A helical minibinder for a ribonuclease P protein

The chemical problem at this site was to cover exposed hydrophobic side chains while accommodating the charged groups around them, mostly lysines and arginines. Burying a nonpolar surface generally pays, but stripping water from a charge is costly without a suitable partner. The target was the ribonuclease P protein component from the Patescibacteria group, and the binder was a 70-residue helical design.

Target sequence: MLSKKNRLTKDLIEGVIKTGKRFSTDNIFLKVSKIGQKDSLFTFVVLSGATKKATTRNKLKRRARYAAKCLMGNIKGGLAVVVFFQKTAINKGFSEIKEEMTKLFKKAGIITF

Starting binder: DEEDDEDLELYEAALSVYYDAIEKANSKKQKEKLEKVLDEFFKELKKAGAGDRKKLLRKMKKKIAAILAQ

This is the structural model for those sequences.
Amino acid sequence: MLSKKNRLTKDLIEGVIKTGKRFSTDNIFLKVSKIGQKDSLFTFVVLSGATKKATTRNKLKRRARYAAKCLMGNIKGGLAVVVFFQKTAINKGFSEIKEEMTKLFKKAGIITF
Amino acid sequence: DEEDDEDLELYEAALSVYYDAIEKANSKKQKEKLEKVLDEFFKELKKAGAGDRKKLLRKMKKKIAAILAQ
Repeated sequence: MLSKKNRLTKDLIEGVIKTGKRFSTDNIFLKVSKIGQKDSLFTFVVLSGATKKATTRNKLKRRARYAAKCLMGNIKGGLAVVVFFQKTAINKGFSEIKEEMTKLFKKAGIITF
Repeated sequence: DEEDDEDLELYEAALSVYYDAIEKANSKKQKEKLEKVLDEFFKELKKAGAGDRKKLLRKMKKKIAAILAQ
């Protein structure tokens, strides 16, 4: 699971949405901004509408947080990132989510390799 | 904090409605109006007491529907 020190707070989400740069893959997109601290911060949002069960959304977010933990050693510092999962991502497994997140983070310049 | 978790769920619902609307928008002018609606939602949420939060989402949905009907 992703450490609490790497969780994006609600106060920063608004700024990332307004001014962050957008990068996309098939089922996921993100917005990213630079912030004035050492650690990079993440939050994961599922764009599934009001009818999706909270348990289904939380399962996807848990997989995303674990994938981010696996990538953390190669993630640049000082970033605020909001990762958005489109409804087409809901039924994807962990390996698929991790692969797509890796591709997306590379595309966004978030990963140092 | 339990209130932070409830706020994040409300943010998620609002962002879902917003991004669905952006996909449907036919013009840059409509997209700009939608962005202003989201900004106003964030501002109003910071001022709102706990009992007003669902009303804010409903208000946002009405504004978005009106914009997309134009």

All structures were computed, so every effect on binding is a prediction rather than a measurement. A script chose the substitutions, always in the binder, and made each variant from the best design so far, the baseline.

1. Once Tyr19 to Arg and Lys46 to Val were made, the predicted interaction was severely undermined. Tyr19, on the first helix, had rested against target Phe29, Leu47 and Phe84, while Lys46, on the second, had paired with target Glu14. The variant could not be placed reliably. A charge facing that hydrophobic patch was a plausible cause, though valine also ruled out the salt bridge.

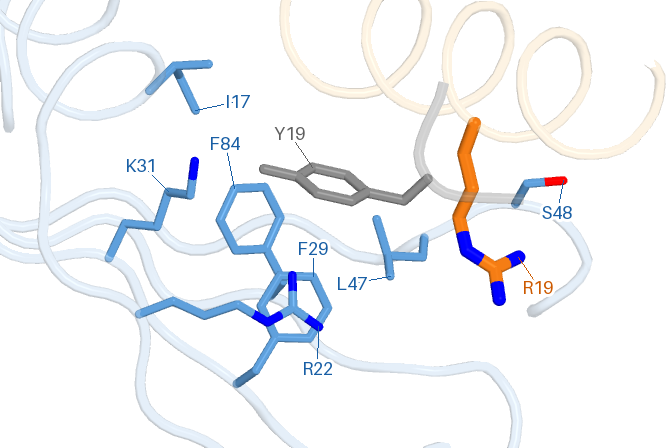
Tyr19 to Arg near target Phe29, Leu47 and Phe84, with the old side chain gray, the new one orange and target residues blue. These views use one predicted model apiece and draw its polar contacts as dashes; some don't hold up in repeat predictions, and the text doesn't count them.

2. With the starting design as the baseline, Leu8 to Trp and Asp39 to Tyr kept predicted affinity about level. Binder Leu8 had only grazed target Ile13, whereas tryptophan lay against both Ile13 and Val45. Tyr39 likewise made fuller contact with target Lys18. The larger rings brought no evident net benefit and were not kept.

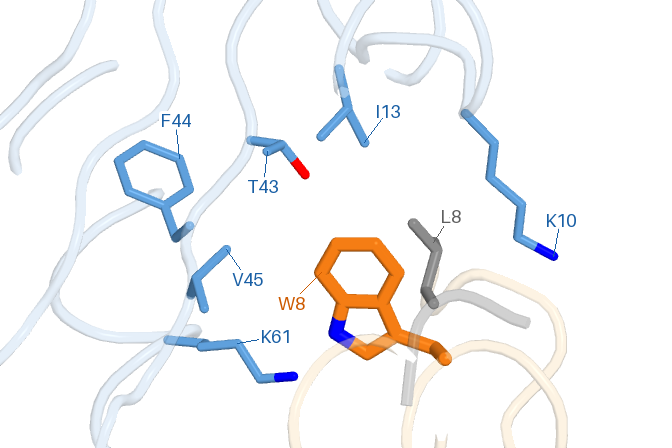
Leu8 to Trp, with target Ile13, Thr43 and Val45.

3. Consider Glu12 to Gln with Asp20 to Ala, which improved predicted binding. Glu12 had formed a salt bridge with target Lys61 and a hydrogen bond to the backbone of target Val46. Glutamine exchanged these for a hydrogen bond to target Thr43, still lying against Val45. Ala20 met target Ser48, where aspartate had made no lasting contact. Neutral groups may have been cheaper to bury along this strand, although neither substitution was tested alone. Both entered the baseline.

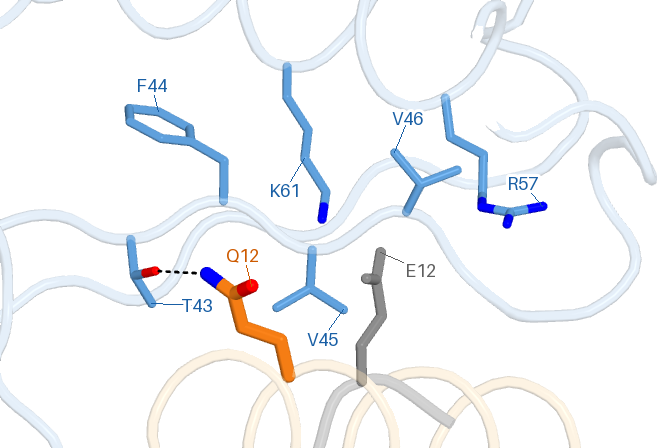
Glu12 to Gln, with target Thr43, Val45, Val46 and Lys61.

4. In the variant with Gln12 to Ser and Tyr19 to Asp, the binder's modelled hold was far weaker. No dependable arrangement of the complex emerged. Serine was perhaps too short to replace glutamine against target Thr43 and Val45, and aspartate offered a small, charged group where tyrosine had covered target Ile17, Phe29, Leu47 and Phe84.

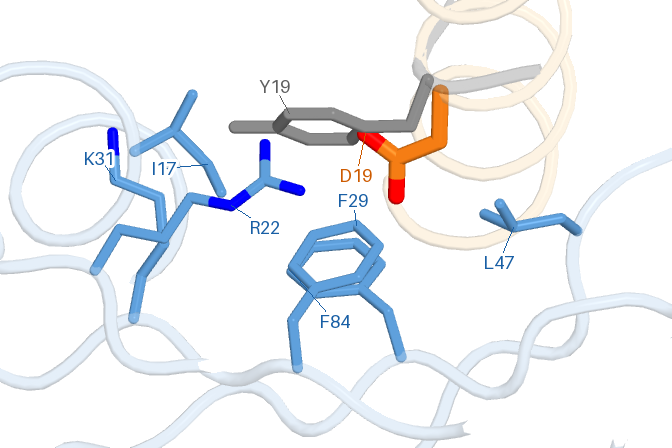
Tyr19 to Asp, superimposed on the baseline pose, with target Ile17, Phe29, Leu47 and Phe84.

5. Asp4 to Ser, Tyr19 to Asn and Phe42 to Ile, when placed in the baseline, shifted predicted binding sharply for the worse. Asp4 had paired with target Lys10, and Phe42 had leaned on target Glu14. The new contacts were too uncertain to read. Asparagine, though neutral, was probably a poor replacement for a ring on the hydrophobic patch, but all three changes could have contributed.

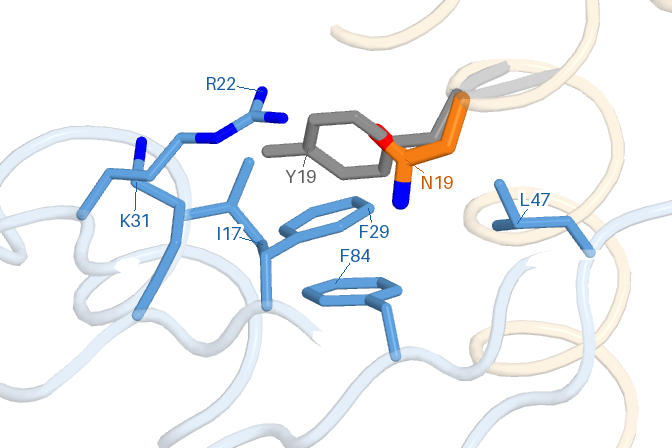
Tyr19 to Asn, superimposed on the baseline pose, with target Phe29, Leu47 and Phe84.

6. The mutant carrying Tyr19 to Met and Phe42 to Arg was expected to bind far less avidly than the baseline. Methionine still reached target Phe29 and Phe84 but lost Ile17 and Leu47. Arg42 gained a salt bridge with target Glu14 while approaching the like charge of target Lys18, and binder Gln12 lost its bond to target Thr43. Thinner packing and repulsion may have outweighed the new ion pair.

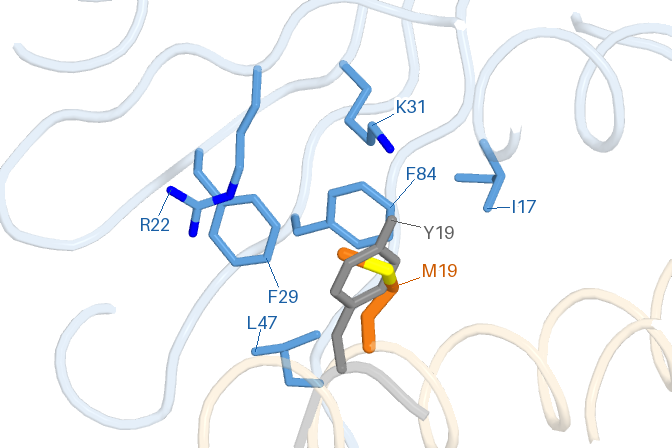
Tyr19 to Met, with target Ile17, Phe29, Leu47 and Phe84.

7. Once Asp7 to Ala, Leu38 to Ala and Lys46 to Arg were made, the computed interaction was greatly weakened. Ala7 gave up a salt bridge with target Lys10, Ala38 lost a glancing contact with target Ile17, and Arg46 preserved the pairing with target Glu14. Binder Leu15 and Tyr19 also drew away from target Phe84 and Leu47, respectively. Leu38 may have supported that hydrophobic face, though its effect was not isolated.

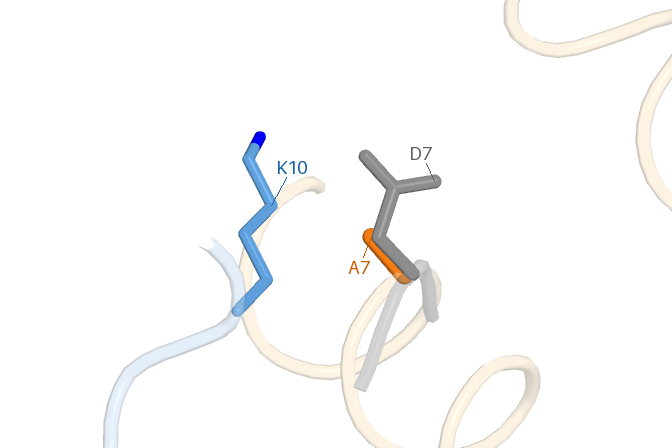
Asp7 to Ala, with target Lys10.

8. Against the baseline, Gln12 to Phe and Ala20 to Asp lowered predicted affinity substantially. Phenylalanine touched target Thr43 and Val45 but could not supply glutamine's hydrogen bond. Asp20 gained a hydrogen bond to target Ser48, while binder Ser16 lost one to the backbone of target Val46. The bulky ring, the restored charge or both may have unsettled the helix.

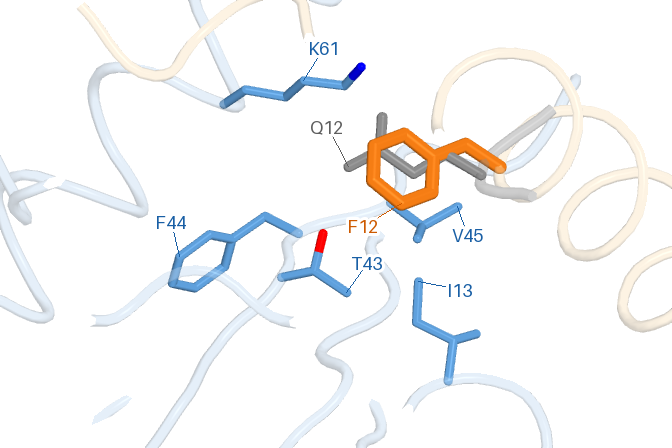
Gln12 to Phe, with target Thr43, Val45 and Lys61.

9. Consider Tyr11 to Lys, Glu23 to Gln and Asp39 to Asn, which together left predicted binding essentially alone. Lys11 retained tyrosine's contact with target Ile13 and added a salt bridge to target Glu14. Gln23 traded an ion pair with target Arg22 for a hydrogen bond to target Gln86, and Asn39 let go of target Lys18. Gains and losses may have cancelled, and the baseline stood.

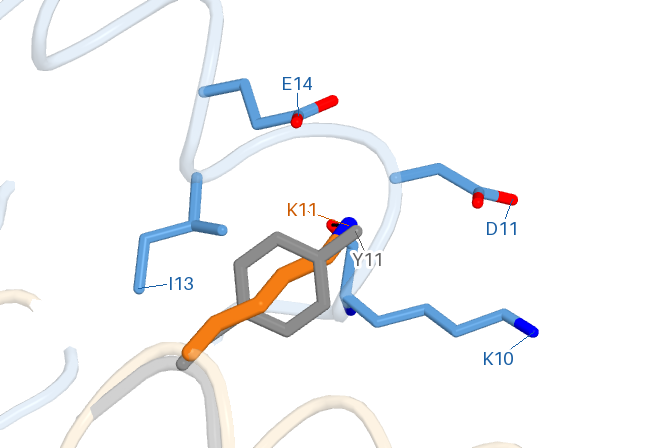
Tyr11 to Lys, with target Lys10, Ile13 and Glu14.

10. In the variant with Ser16 to Gly and Leu56 to Val, the binder's predicted hold was stronger. Glycine lost serine's contact with target Leu47 and its side-chain hydrogen bonds to the target backbone, but kept the main-chain bond with target Ser48. Nearby, binder Gln12 gained a hydrogen bond to target Lys61, and binder Leu15 and Val17 met target Val45 and Ser48, respectively. Removing the side chain perhaps let the helix seat better, although position 56, off the interface, could have acted indirectly. Both substitutions were carried forward.

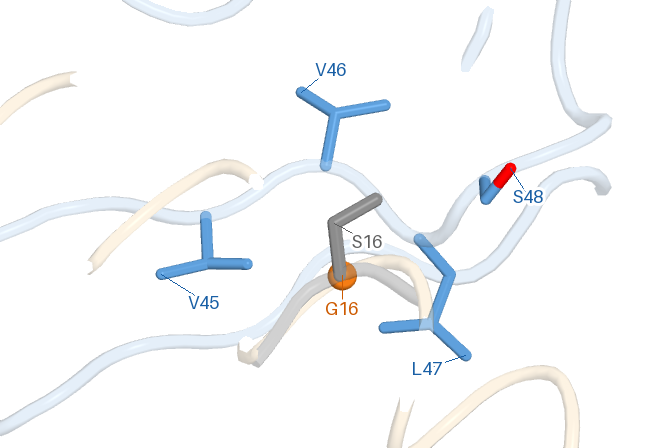
Ser16 to Gly, with target Val45, Val46, Leu47 and Ser48.

11. Glu2 to Pro, Val37 to Ala and Leu45 to Met, when placed in the baseline, shifted computed binding favorably. None of these positions contacted the target steadily before or after, so their own contacts did not explain the gain. Binder Glu3 newly reached target Met1 and Arg65 while Asp4 left target Lys10, suggesting a rearranged N-terminal loop. All three substitutions joined the baseline.

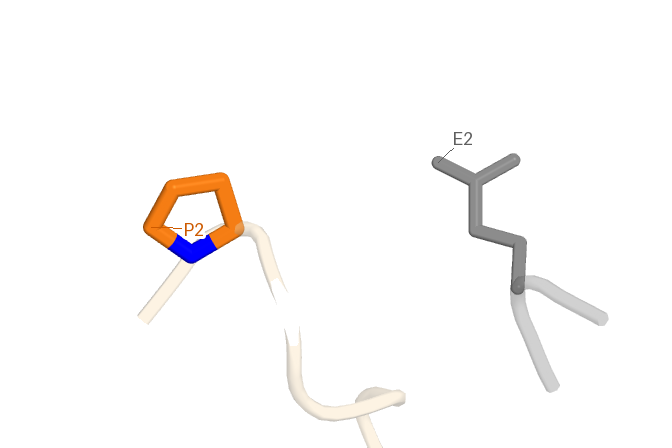
Glu2 to Pro, with the old binder overlaid on the new pose and no target residue near enough to draw.

12. The mutant carrying Glu3 to Met and Gln12 to Tyr was expected to bind much less avidly. Met3 lost all of glutamate's steady contacts, including salt bridges with target Arg7 and Arg65. Tyr12 kept a hydrogen bond to target Thr43 and reached Ile13, but lost the bond to Lys61. Extra packing apparently could not replace those polar links to the target's basic residues.

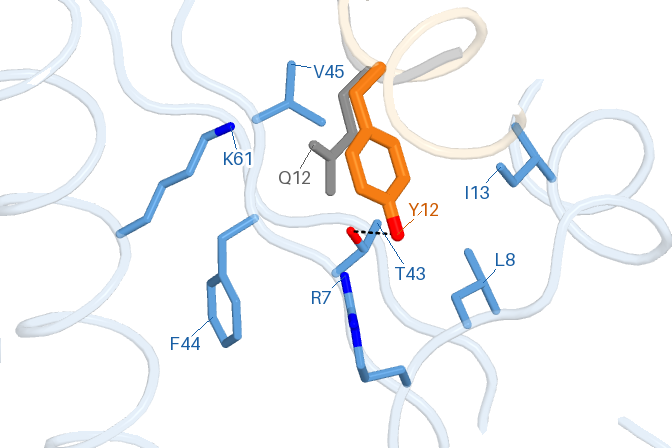
Gln12 to Tyr, with target Ile13, Thr43, Val45 and Lys61.

13. Once Asp4 to Glu and Gly51 to Ser were made, the modelled interaction remained much as before. In the baseline, Asp4 now paired with target Lys61 and Arg65. The longer glutamate instead lay against target Thr9 and Lys10, bonding to the latter's backbone, and position 51 stayed out of contact. The loop seemed to have comparably good alternative placements. Neither change was kept.

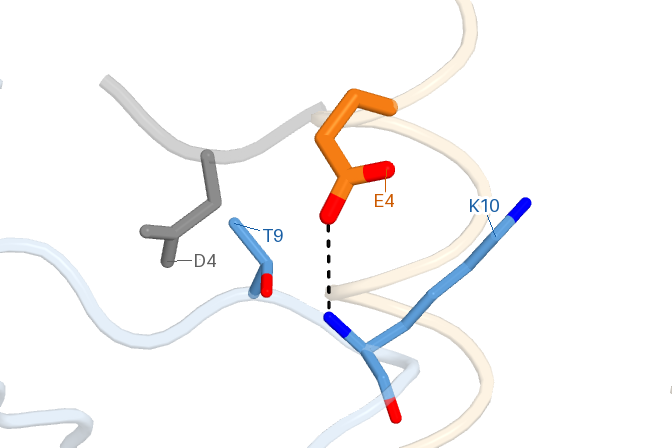
Asp4 to Glu near target Thr9 and Lys10, with the old binder overlaid on the new pose.

14. Relative to the baseline, Leu15 to Lys and Leu38 to Val lowered predicted affinity steeply. Leu15 had nestled among target Ile13, Ile17, Val45 and Phe84, whereas Leu38 had only brushed Ile17. The variant found no convincing binding mode. The cost of burying lysine's charge was the likeliest reason, though shortening residue 38 could have added to it.

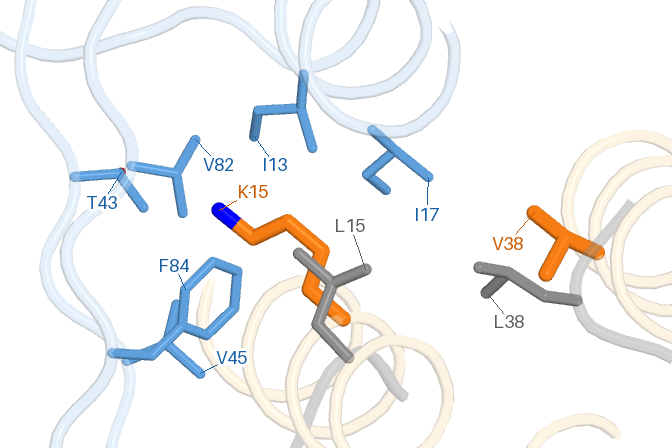
Leu15 to Lys and Leu38 to Val, with target Ile13, Ile17, Val45 and Phe84.

15. Consider Asp4 to Glu, Glu9 to Ala and Lys62 to Arg, which made little difference to predicted binding. Glu4 again left target Lys61 and Arg65 for Thr9 and Lys10, supporting the idea of an adaptable loop. Binder positions 9 and 62 had no persistent target partner in either form. The baseline was retained.

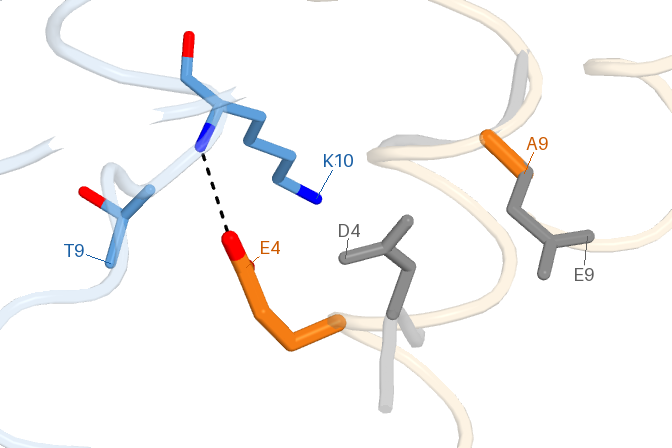
Asp4 to Glu and Glu9 to Ala, with target Thr9 and Lys10 and the old binder overlaid on the new pose.

16. In the variant with Leu8 to Glu and Leu15 to Glu, the computed hold was far weaker. Binder Leu8 had made only light contacts, while Leu15 had occupied the hydrophobic patch, and the new complex had no trustworthy geometry. Despite the target's many basic residues, a carboxylate at position 15 probably suited its nonpolar neighbors no better than lysine had. A contribution from Glu8 remained possible.

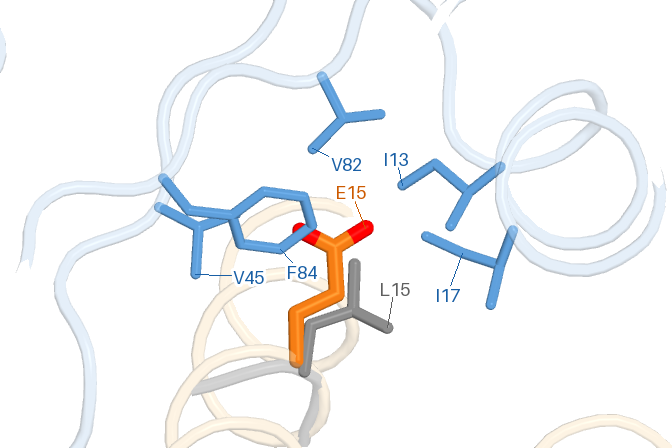
Leu15 to Glu, superimposed on the baseline pose, with target Ile13, Ile17, Val45 and Phe84.

17. Asp7 to Ala and Asp39 to Ser, when placed in the baseline, left predicted binding about where it was. Salt bridges to target Lys10 and Lys18 disappeared, although Ala7 still touched Lys10. These ion pairs were probably worth little in competition with water. The result also cast suspicion on the other two substitutions in variant 7, though the baseline had since changed. This variant was not adopted.

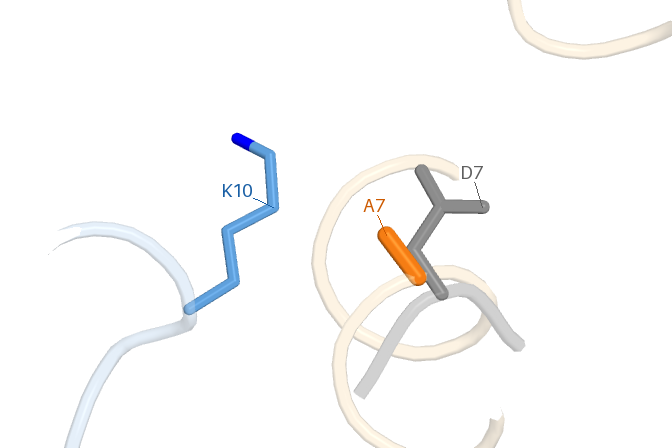
Asp7 to Ala, with target Lys10.

The best design was variant 11, predicted to bind far better than the start. It carried Glu2 to Pro, Glu12 to Gln, Ser16 to Gly, Asp20 to Ala, Val37 to Ala, Leu45 to Met and Leu56 to Val.

Final binder: DPEDDEDLELYQAALGVYYAAIEKANSKKQKEKLEKALDEFFKEMKKAGAGDRKKVLRKMKKKIAAILAQ

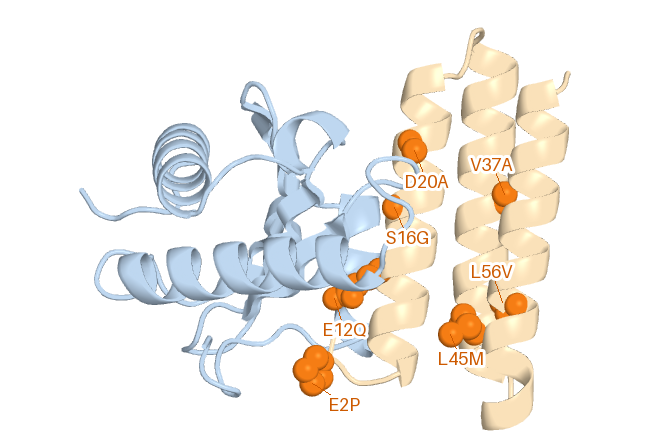
The final complex, with the target pale blue, the binder pale orange and side chains that differ from the start as orange spheres.

Because substitutions came in groups, preferences at single positions remained inferences. The predictions favored a hydrophobic center on the binder's first helix, with Leu15 against target Ile13, Ile17, Val45 and Phe84, and Tyr19 across target Phe29, Leu47 and Phe84. Beside it they favored a neutral amide, Gln12, bonding to target Thr43 and Lys61, and the small residues Gly16 and Ala20 where the helix passed target Ser48.

At the rim, the favored design set an acidic N-terminal loop against target Arg7, Lys61 and Arg65, with binder Phe42 covering target Ile13, Glu14 and Ile17 and binder Lys46 pairing with that glutamate. The salt bridges from binder positions 7 and 39 appeared dispensable. The predictions argued against either charge at position 15, against replacing the ring at 19 with a charged, polar or slimmer side chain, and against an aromatic ring at 12. They also suggested caution in trimming Leu38 or replacing Phe42.